# Antibody Fv mutants against a Coriobacteriaceae helix-turn-helix protein

The target was a DNA-binding helix-turn-helix protein from Coriobacteriaceae: MEKKERRLRLGRNIKARRIEAGHSMRQFAAMVGTSHNYLWEIETGRVSVGFDILCVIADSLGVRVRDLVDF

Starting Fv, with heavy chain (HC) and light chain (LC) each numbered sequentially: VH: QVQLVQSGAEVKETGESLNISCKVSGNSITSYIISWVRQMPGNGLEWMGRIEPKVSYINYRPSFQGHVTISADKSTSTAYLQWRSLKASDTAMYYCAREQYLLVGGVSTPRLDGIWGQGTMVTVSS VL: EIVMTQSPLTLPVTPGAPASISCRSSQSLDDDDDDDDLDWYLQKPGQSPQLLIYLVSNRFSGVPDRFSGSGSGTDFTLKISRVEAEDVGVYYCMQDFPTADFGQGTRLEIK

Here is the predicted structure of the unmutated complex.
């Protein structure tokens, strides 16, 4: 699996869980402690998300990191 | 009080490199997002890009990507704007500006508020 | 990049009269369930820009209530109900998602 494919899959998983939880992008970015601009780039696979922020994302969604990184 | 203090004016020639700085005093730079804004003589504002040092996120306006490099040093609370090779069209005033989180319906959102650096004039002669 | 087009570019106004500045984006700013990411700034002569309105219609702290913002999609408006001498300067709209783009500016002048 290519780097771009991995980032995109992770971003889609995060977005799906955020939408399922009923959070807007601005609401979720505030919960995570980052900008909605950075969250958008994560959700669209445009950046390599850092491990620490990924853990905060999982915590904020009430899931495990392995539930987001399902590959 | 939080202040953004920029490095002094620069006079350079085309093809030279340049690094200008924006030091955050009064708090750690990791508390903020720092944007760079260009204003060419007699012209309007152009947003160049931003850095969110806490998460090591850098976001460029596409027209500036590859031409400039934005970075920060957390230990000195200083943001940087760098050119490897200046062009005459880089002659401009350069501002750094803080994005501070503002509440909208109880949700915190970053915005360029009233804390801007004093500006750094860069003059590039051919 | 999103092109932000302001109209008019120069706006002479009689003191006490209303003023209206238009900002149009080259594509819709609707990107989720939140307000459009559209801000208004004023740069007074010799000063750094200052925030007036954020997220279309939210007045920044200390900004007089004669300033108001509205719009959606591609069309946005800044209104000043009664122009005062201190309102002179260049007004910019800015969209900020995912990267920021300023409009070209509208110079407000007292005639």
């Amino acid at each position: 699996m290519e780097k771009k494919e991995r980032r995109l899959r992770l971003g889609r998983n995060i977005k799906a869980r955020r939408i399922e939880a009923g959070h807007s992008m601005r609401q979720f970015a505030a919960m995570v402690g980052t900008s909605h601009n950075y969250l958008w780039e994560i959700e669209t696979g445009r950046v390599s998300v850092g491990f620490d922020i990924l853990c905060v994302i999982a915590d904020s969604l009430g899931v495990r990191v392995r539930d987001l990184v399902d590959f | 009080q939080v202040q953004l203090v920029q490095s002094g004016a620069e006079v350079k020639e085309t093809g030279e490199s340049l690094n200008i700085s924006c030091k955050v005093s009064g708090n750690s730079i990791t508390s903020y997002i720092i944007s760079w804004v260009r204003q060419m003589p007699g012209n309007g504002l152009e947003w160049m890009g931003r850095i969110e040092p806490k998460v090591s996120y850098i976001n460029y306006r596409p027209s500036f990507q590859g031409h400039v490099t934005i970075s920060a040093d957390k230990s000195t609370s200083t943001a940087y704007l760098q050119w490897r090779s200046l062009k005459a069209s880089d002659t401009a005033m350069y501002y750094c500006a803080r994005e501070q989180y503002l509440l909208v319906g109880g949700v915190s959102t970053p915005r360029l508020d009233g804390i801007w650096g004093q500006g750094t004039m860069v003059t590039v002669s051919s | 990049e999103i092109v932000m087009t302001q109209s008019p570019l120069t706006l002479p106004v009689t003191p006490g009269a209303p003023a209206s500045i238009s900002c149009r984006s080259s594509q819709s700013l609707d990107d989720d369930d939140d307000d459009d990411d559209l801000d208004w700034y004023l740069q007074k002569p010799g000063q750094s820009p200052q925030l007036l309105i954020y997220l279309v219609s939210n007045r920044f702290s200390g900004v007089p209530d004669r300033f108001s913002g509205s719009g959606s999609g591609t069309d946005f408006t800044l209104k000043i109900s009664r122009v005062e001498a201190e309102d002179v300067g260049v007004y910019y709209c800015m969209q900020d998602f995912p990267t920021a783009d300023f409009g070209q500016g509208t110079r407000l002048e007292i005639k």

All structures and binding effects described here were predicted by computation, and none was measured.

Mutant 1. HC R50Y in CDR-H2 was paired with HC S108I in CDR-H3. The arginine had grazed target N37, and the serine had lain at the edge of target R26 and A30. The mutant ranked far lower than the starting design, which remained the incumbent. It could not be placed reliably on the target, so neither mutation could be singled out from this pair alone.

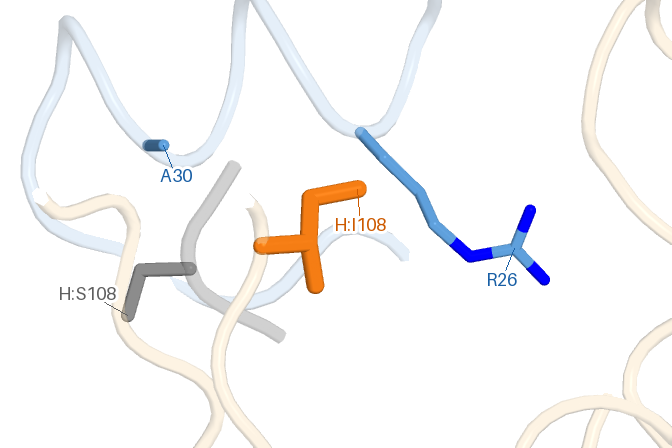
HC S108I near target R26 and A30, overlaid on the incumbent's pose, with the old side chain gray, the new one orange and target residues blue. These views use one predicted model apiece and draw its polar contacts as dashes; only those that persist from model to model count as bonds in the text.

Mutant 2. LC P98R replaced a CDR-L3 proline that rested against target W40 and hydrogen-bonded through its backbone to target N37. The ranking hardly moved, and the incumbent stayed. Arginine kept the W40 contact but lost the bond to N37. Among other shifts, HC R50 gained a hydrogen bond to target N37 and HC N59 lost one to target E41, so gains and losses may have roughly cancelled.

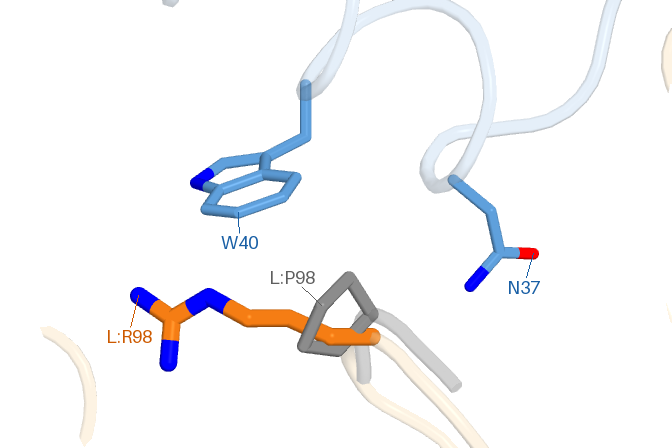
LC P98R with target N37 and W40.

Mutant 3. HC I33Y in CDR-H1 was combined with HC R50Y. The original residues had made only glancing contact with target S35 and N37, respectively. This pair ranked far below the incumbent. No dependable model of the complex emerged, though the R50Y shared with mutant 1 suggested a common cause.

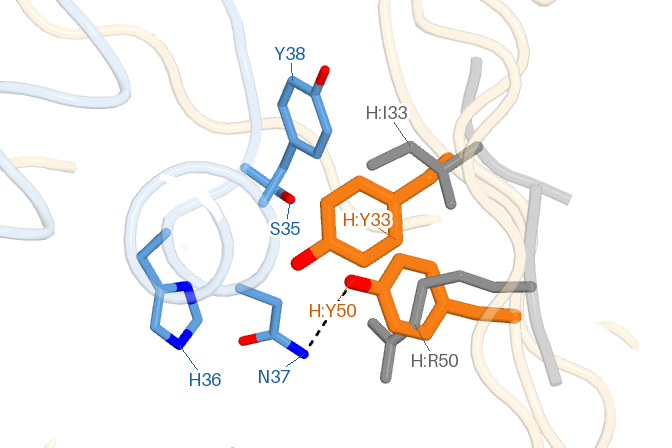
HC R50Y and I33Y with target S35, H36, N37 and Y38.

Mutant 4. HC T109S removed a methyl group from a CDR-H3 threonine that leaned on target R26. It ranked about level with the incumbent and was not kept. Serine only skimmed target R26 and H36, which suggested that close packing by the threonine contributed little.

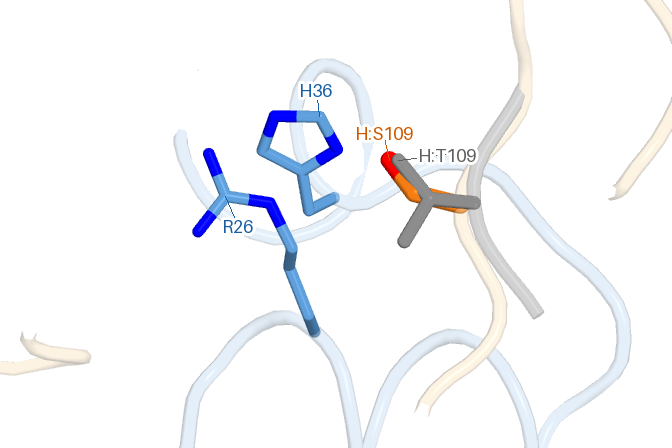
HC T109S with target R26 and H36.

Mutant 5. HC Y57G removed a CDR-H2 side chain that lay across the target's helical residues N37, Y38 and E41 and hydrogen-bonded to E41. The result ranked lower. Glycine retained just a trace of contact with Y38, and HC P110 came away from target S35. The likely cost was the loss of a broad ring covering the helix and a hydroxyl suited to the glutamate, although glycine may also have loosened the loop.

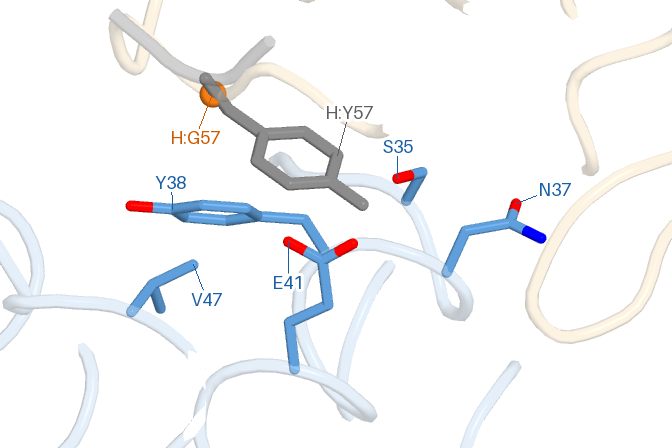
HC Y57G with target S35, N37, Y38, E41 and V47.

Mutant 6. HC E52N altered a CDR-H2 glutamate that hydrogen-bonded to T34 and S35 in a target loop, including the S35 backbone. The mutant fell far below the incumbent, and its position on the target was uncertain. Asparagine is shorter and uncharged, and probably could not replace a carboxylate accepting bonds from the loop's hydroxyls and backbone.

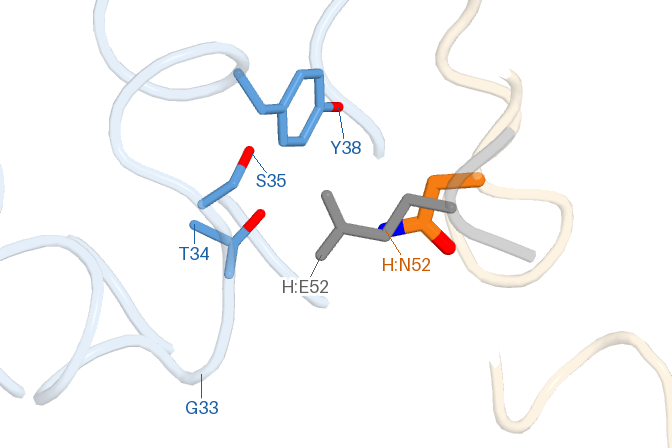
HC E52N with target G33, T34, S35 and Y38.

Mutant 7. HC Y101K put lysine in place of a CDR-H3 tyrosine that brushed target T34 and S35. With the ranking essentially unchanged, the incumbent was retained. Lysine just reached target G33. LC D37 gained packing against target R26 while HC V107 lost it, and HC N59 and P110 also lost contacts. The aromatic ring appeared dispensable at this peripheral site.

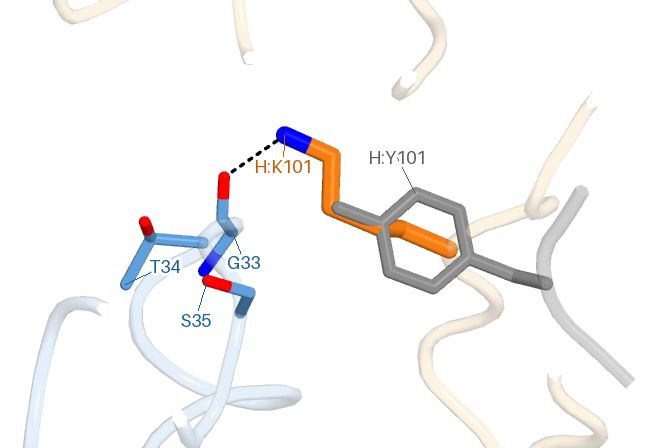
HC Y101K with target G33, T34 and S35.

Mutant 8. HC T109A shortened the threonine beside target R26 and removed its hydroxyl. It ranked neither clearly higher nor lower and was set aside. Alanine still lay against R26, while LC D33 took over from LC D34 in hydrogen-bonding to target S24 and the R26 backbone. Together with mutant 4, this implied that several small residues served equally at HC 109.

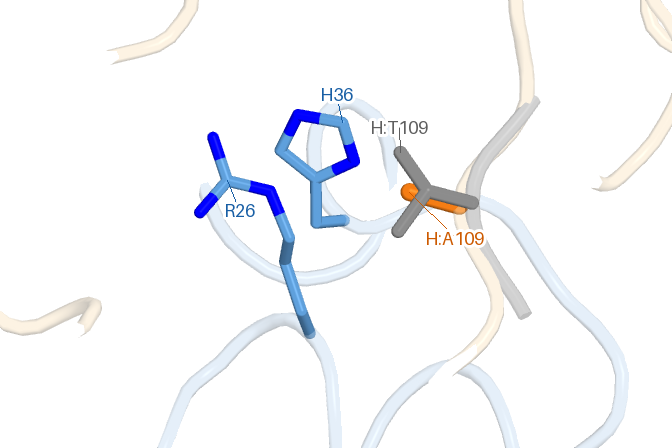
HC T109A with target R26 and H36.

Mutant 9. LC D35Q removed a charge from the run of aspartates in CDR-L1, at a residue whose backbone had hydrogen-bonded to target R26. This mutant ranked higher and became the incumbent. Glutamine packed against R26, and the loop's contacts were redistributed. LC D31 formed a salt bridge with target R26, LC D32 formed one with target K15, and LC D33 bonded to the backbone of target M25. LC D34 gave up its hydrogen bonds to target S24 and the R26 backbone, and HC R111 no longer sat near the similarly charged R26. The benefit plausibly came from better charge pairing across the loop.

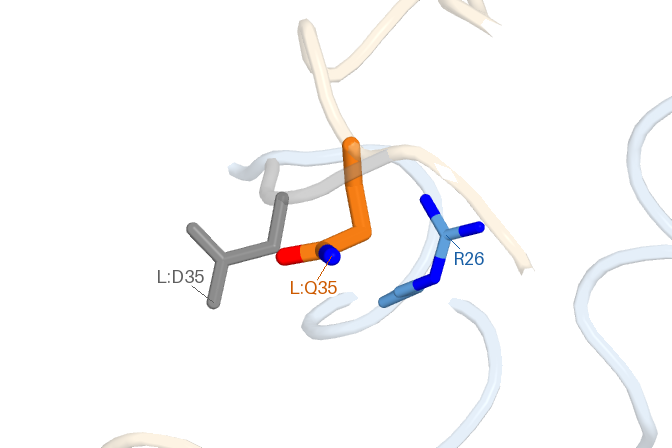
LC D35Q with target R26.

Mutant 10. HC E52S came with LC D37G. The glutamate had hydrogen-bonded to target T34 and S35, while the CDR-L1 aspartate had made a salt bridge with target R26 and a hydrogen bond with target H36. Together they ranked far lower than the new incumbent, with no trustworthy placement on the target. Each mutation removed a well-engaged carboxylate, so either or both could have been responsible.

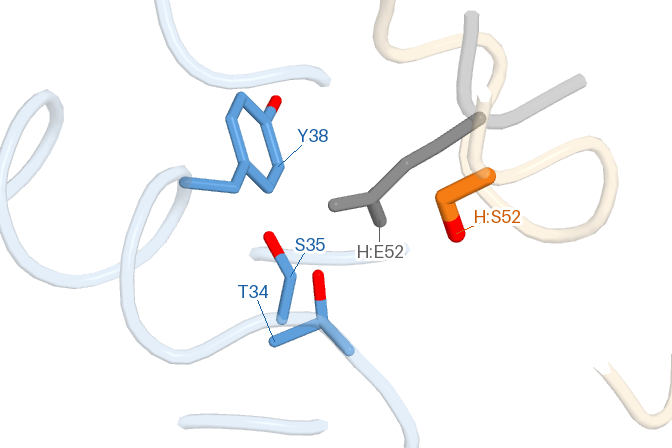
HC E52S with target T34, S35 and Y38.

Mutant 11. HC S108G was combined with the reversion LC Q35D. The serine had lightly touched target A30, and the glutamine had rested on target R26. A lower ranking followed. Glycine made faint contact with R26 and A30, and the aspartate recovered its backbone bond to R26. However, LC D31 lost its salt bridge, LC D33 lost contacts, and HC R111 again approached target R26. This partial undoing of mutant 9 pointed to the reversion, though an effect of the glycine could not be excluded.

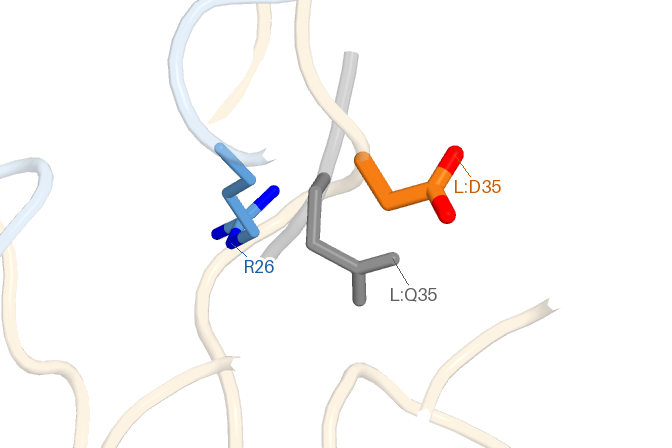
LC Q35D with target R26.

Mutant 12. HC R50Y was now made alone, replacing the arginine at the fringe of target N37. It ranked far lower. Tyrosine touched N37 just as lightly, HC Y57 traded its packing on target N37 for target V47, and HC K54 gained a bond to the backbone of target G33. These modest changes did not explain so large a drop. Since every mutant carrying R50Y fared similarly, the arginine may have supported the shape or charge balance of the binding site.

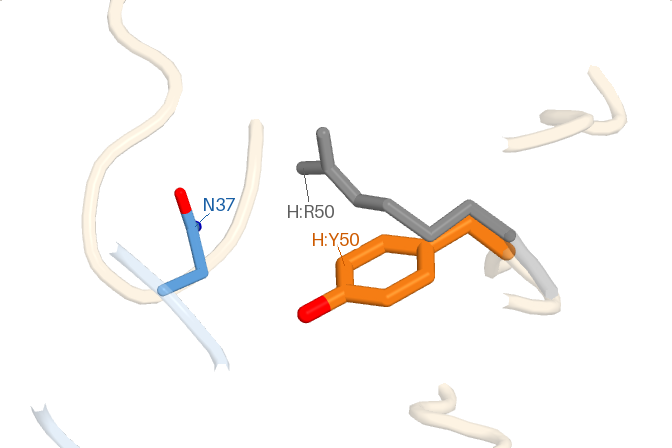
HC R50Y with target N37.

Mutant 13. HC Y57M and LC Q35E changed the tyrosine spanning target N37, Y38 and E41 and the glutamine against target R26. The combination ranked far beneath the incumbent. Methionine preserved the packing but not the hydrogen bond to E41, and glutamate scarcely reached R26. HC E52 lost its bond to target T34, LC D31 lost its salt bridge, and HC R111 was back near target R26. The missing hydroxyl and the restored negative charge at LC 35 were both plausible causes.

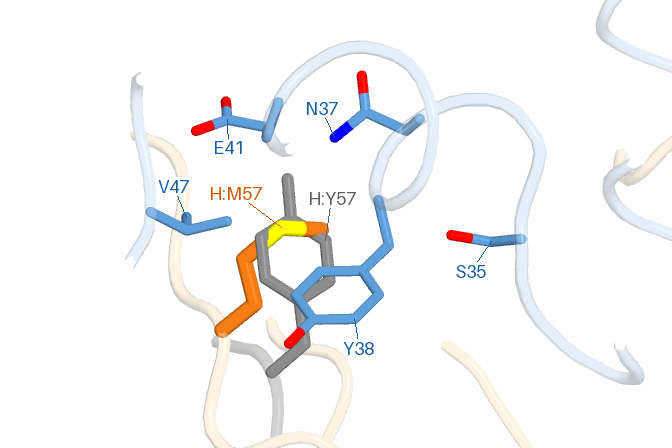
HC Y57M with target S35, N37, Y38, E41 and V47.

Mutant 14. HC E52H, at the glutamate bonded to target T34 and S35, was paired with LC Q35D, at the glutamine lying on target R26. The ranking was far lower. Histidine sat against T34 without the hydrogen bonds, and the aspartate's backbone bonded to R26. The salt bridges from LC D31 and D32 disappeared, and HC R111 neared target R26. Both mutations probably contributed, although their shares could not be separated.

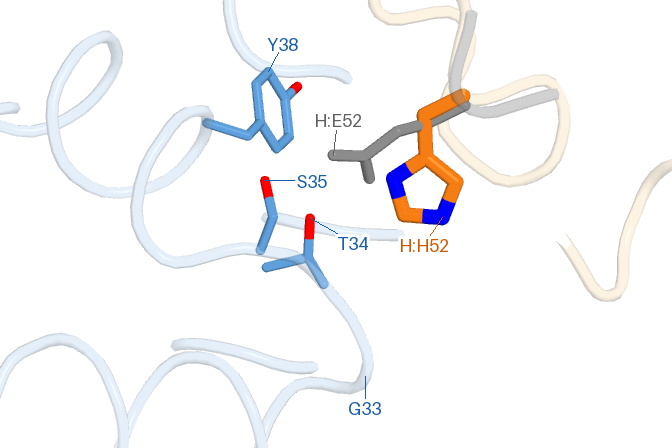
HC E52H with target G33, T34, S35 and Y38.

Mutant 15. HC V55I enlarged a CDR-H2 valine that nestled against target Y38. The mutant ranked far lower than the incumbent. Isoleucine contacted both Y38 and target I53, and HC R111 again came close to target R26. The local contacts offered no explanation for the drop, though the extra bulk might have nudged the Fv into a less favorable position.

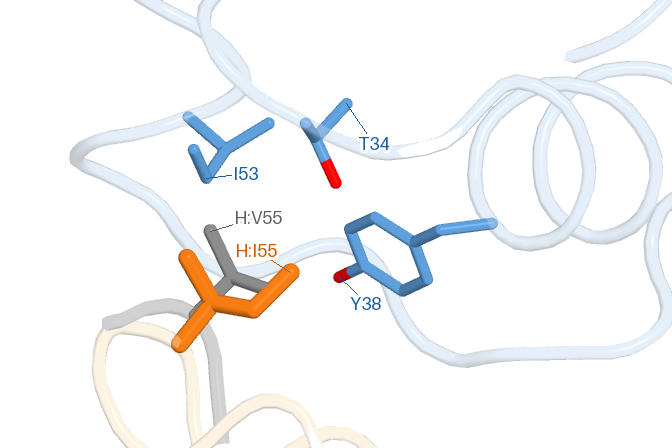
HC V55I with target T34, Y38 and I53.

Mutant 16. HC L103I in CDR-H3 accompanied LC D96S in CDR-L3. The leucine had made no consistent target contact, and the aspartate had hydrogen-bonded through its backbone to target N37. The pair ranked higher, and both joined LC D35Q in the incumbent. Isoleucine likewise lacked a stable contact, serine kept the backbone bond, and HC K54 gained a bond to the backbone of target G33. An indirect effect on loop shape or charge seemed likely, but neither mutation was tested alone.

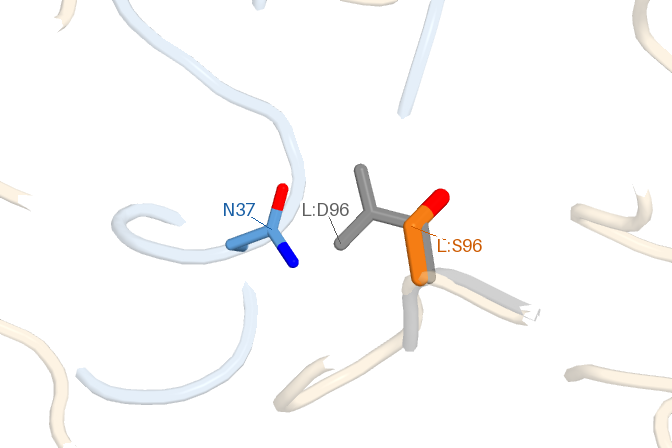
LC D96S with target N37.

Mutant 17. HC S31K and HC Y101R introduced positive charges at a CDR-H1 serine with no lasting target contact and at the tyrosine that now lay against target T34. They ranked on a par with the incumbent and were not carried forward. Lysine found no regular partner, while arginine hydrogen-bonded to the T34 backbone. That bond may have offset the lost packing, at a position that had already tolerated lysine.

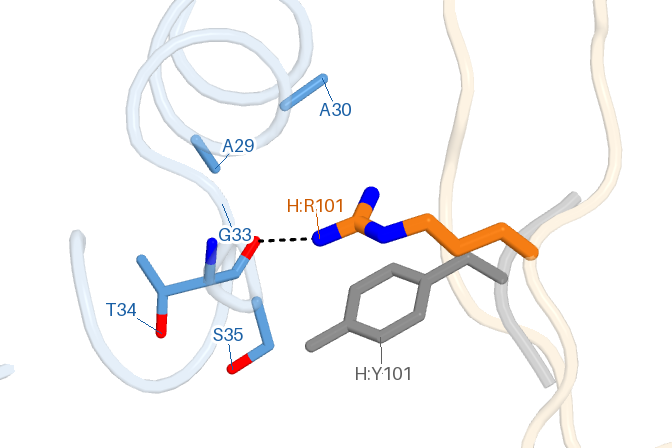
HC Y101R with target A29, A30, G33, T34 and S35.

Mutant 18. LC P98R was repeated on the current incumbent, where the proline still touched target W40 and made its backbone bond to target N37. This time it ranked far lower. Arginine again kept W40 and lost the N37 bond, while LC F97 and Q35 gained backbone bonds to target N37 and R26, respectively. In CDR-L1, D31 and D32 lost their salt bridges and D33 its packing on target M25. Those salt bridges were absent from the starting design, which may explain why the same mutation had cost little in mutant 2.

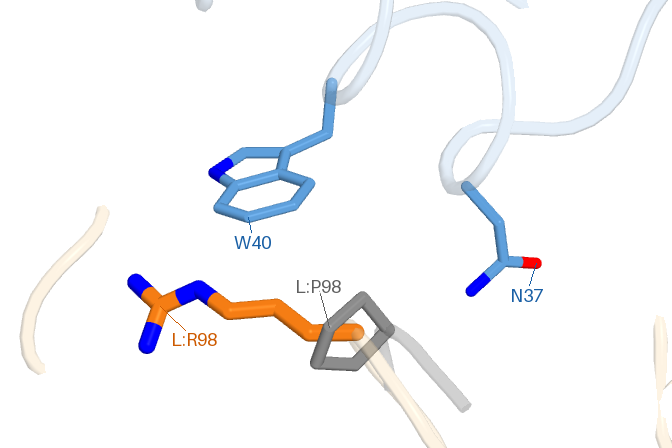
LC P98R with target N37 and W40.

The best design overall was mutant 16, carrying HC L103I, LC D35Q and LC D96S. It ranked far higher than the starting design, and its interface was predicted with moderate confidence.

Final sequence: VH: QVQLVQSGAEVKETGESLNISCKVSGNSITSYIISWVRQMPGNGLEWMGRIEPKVSYINYRPSFQGHVTISADKSTSTAYLQWRSLKASDTAMYYCAREQYLIVGGVSTPRLDGIWGQGTMVTVSS VL: EIVMTQSPLTLPVTPGAPASISCRSSQSLDDDDDQDDLDWYLQKPGQSPQLLIYLVSNRFSGVPDRFSGSGSGTDFTLKISRVEAEDVGVYYCMQSFPTADFGQGTRLEIK

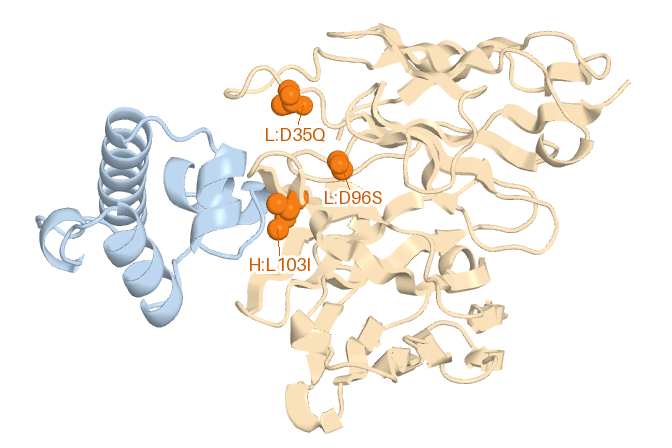
The final complex, with the target pale blue, the binder pale orange and side chains that differ from the start as orange spheres.

Against this target, the predictions favored an acidic CDR-L1 facing the basic residues, with LC D31, D33 and D37 paired with target R26 and LC D32 with target K15. Within that loop, LC 35 did best as a neutral glutamine. On the heavy chain they favored glutamate at HC 52 for the target's T34 and S35 loop, tyrosine at HC 57 to cover target N37 and Y38 and bond to E41, and a compact valine at HC 55 beside target Y38 and I53. In CDR-L3, proline was preferred at LC 98 against target W40. The aromatic LC F97 covered target M25, H36, N37 and W40, but was never varied. HC I103 and LC S96 were favored as a pair, while HC 101 tolerated basic residues and HC 109 small ones.

The predictions argued against tyrosine at HC 50, isoleucine at HC 55, replacing HC E52 or Y57, and arginine at LC 98 once the added CDR-L1 salt bridges were in place. Mutants that restored an acid at LC 35 or brought HC R111 back beside target R26 also consistently ranked lower.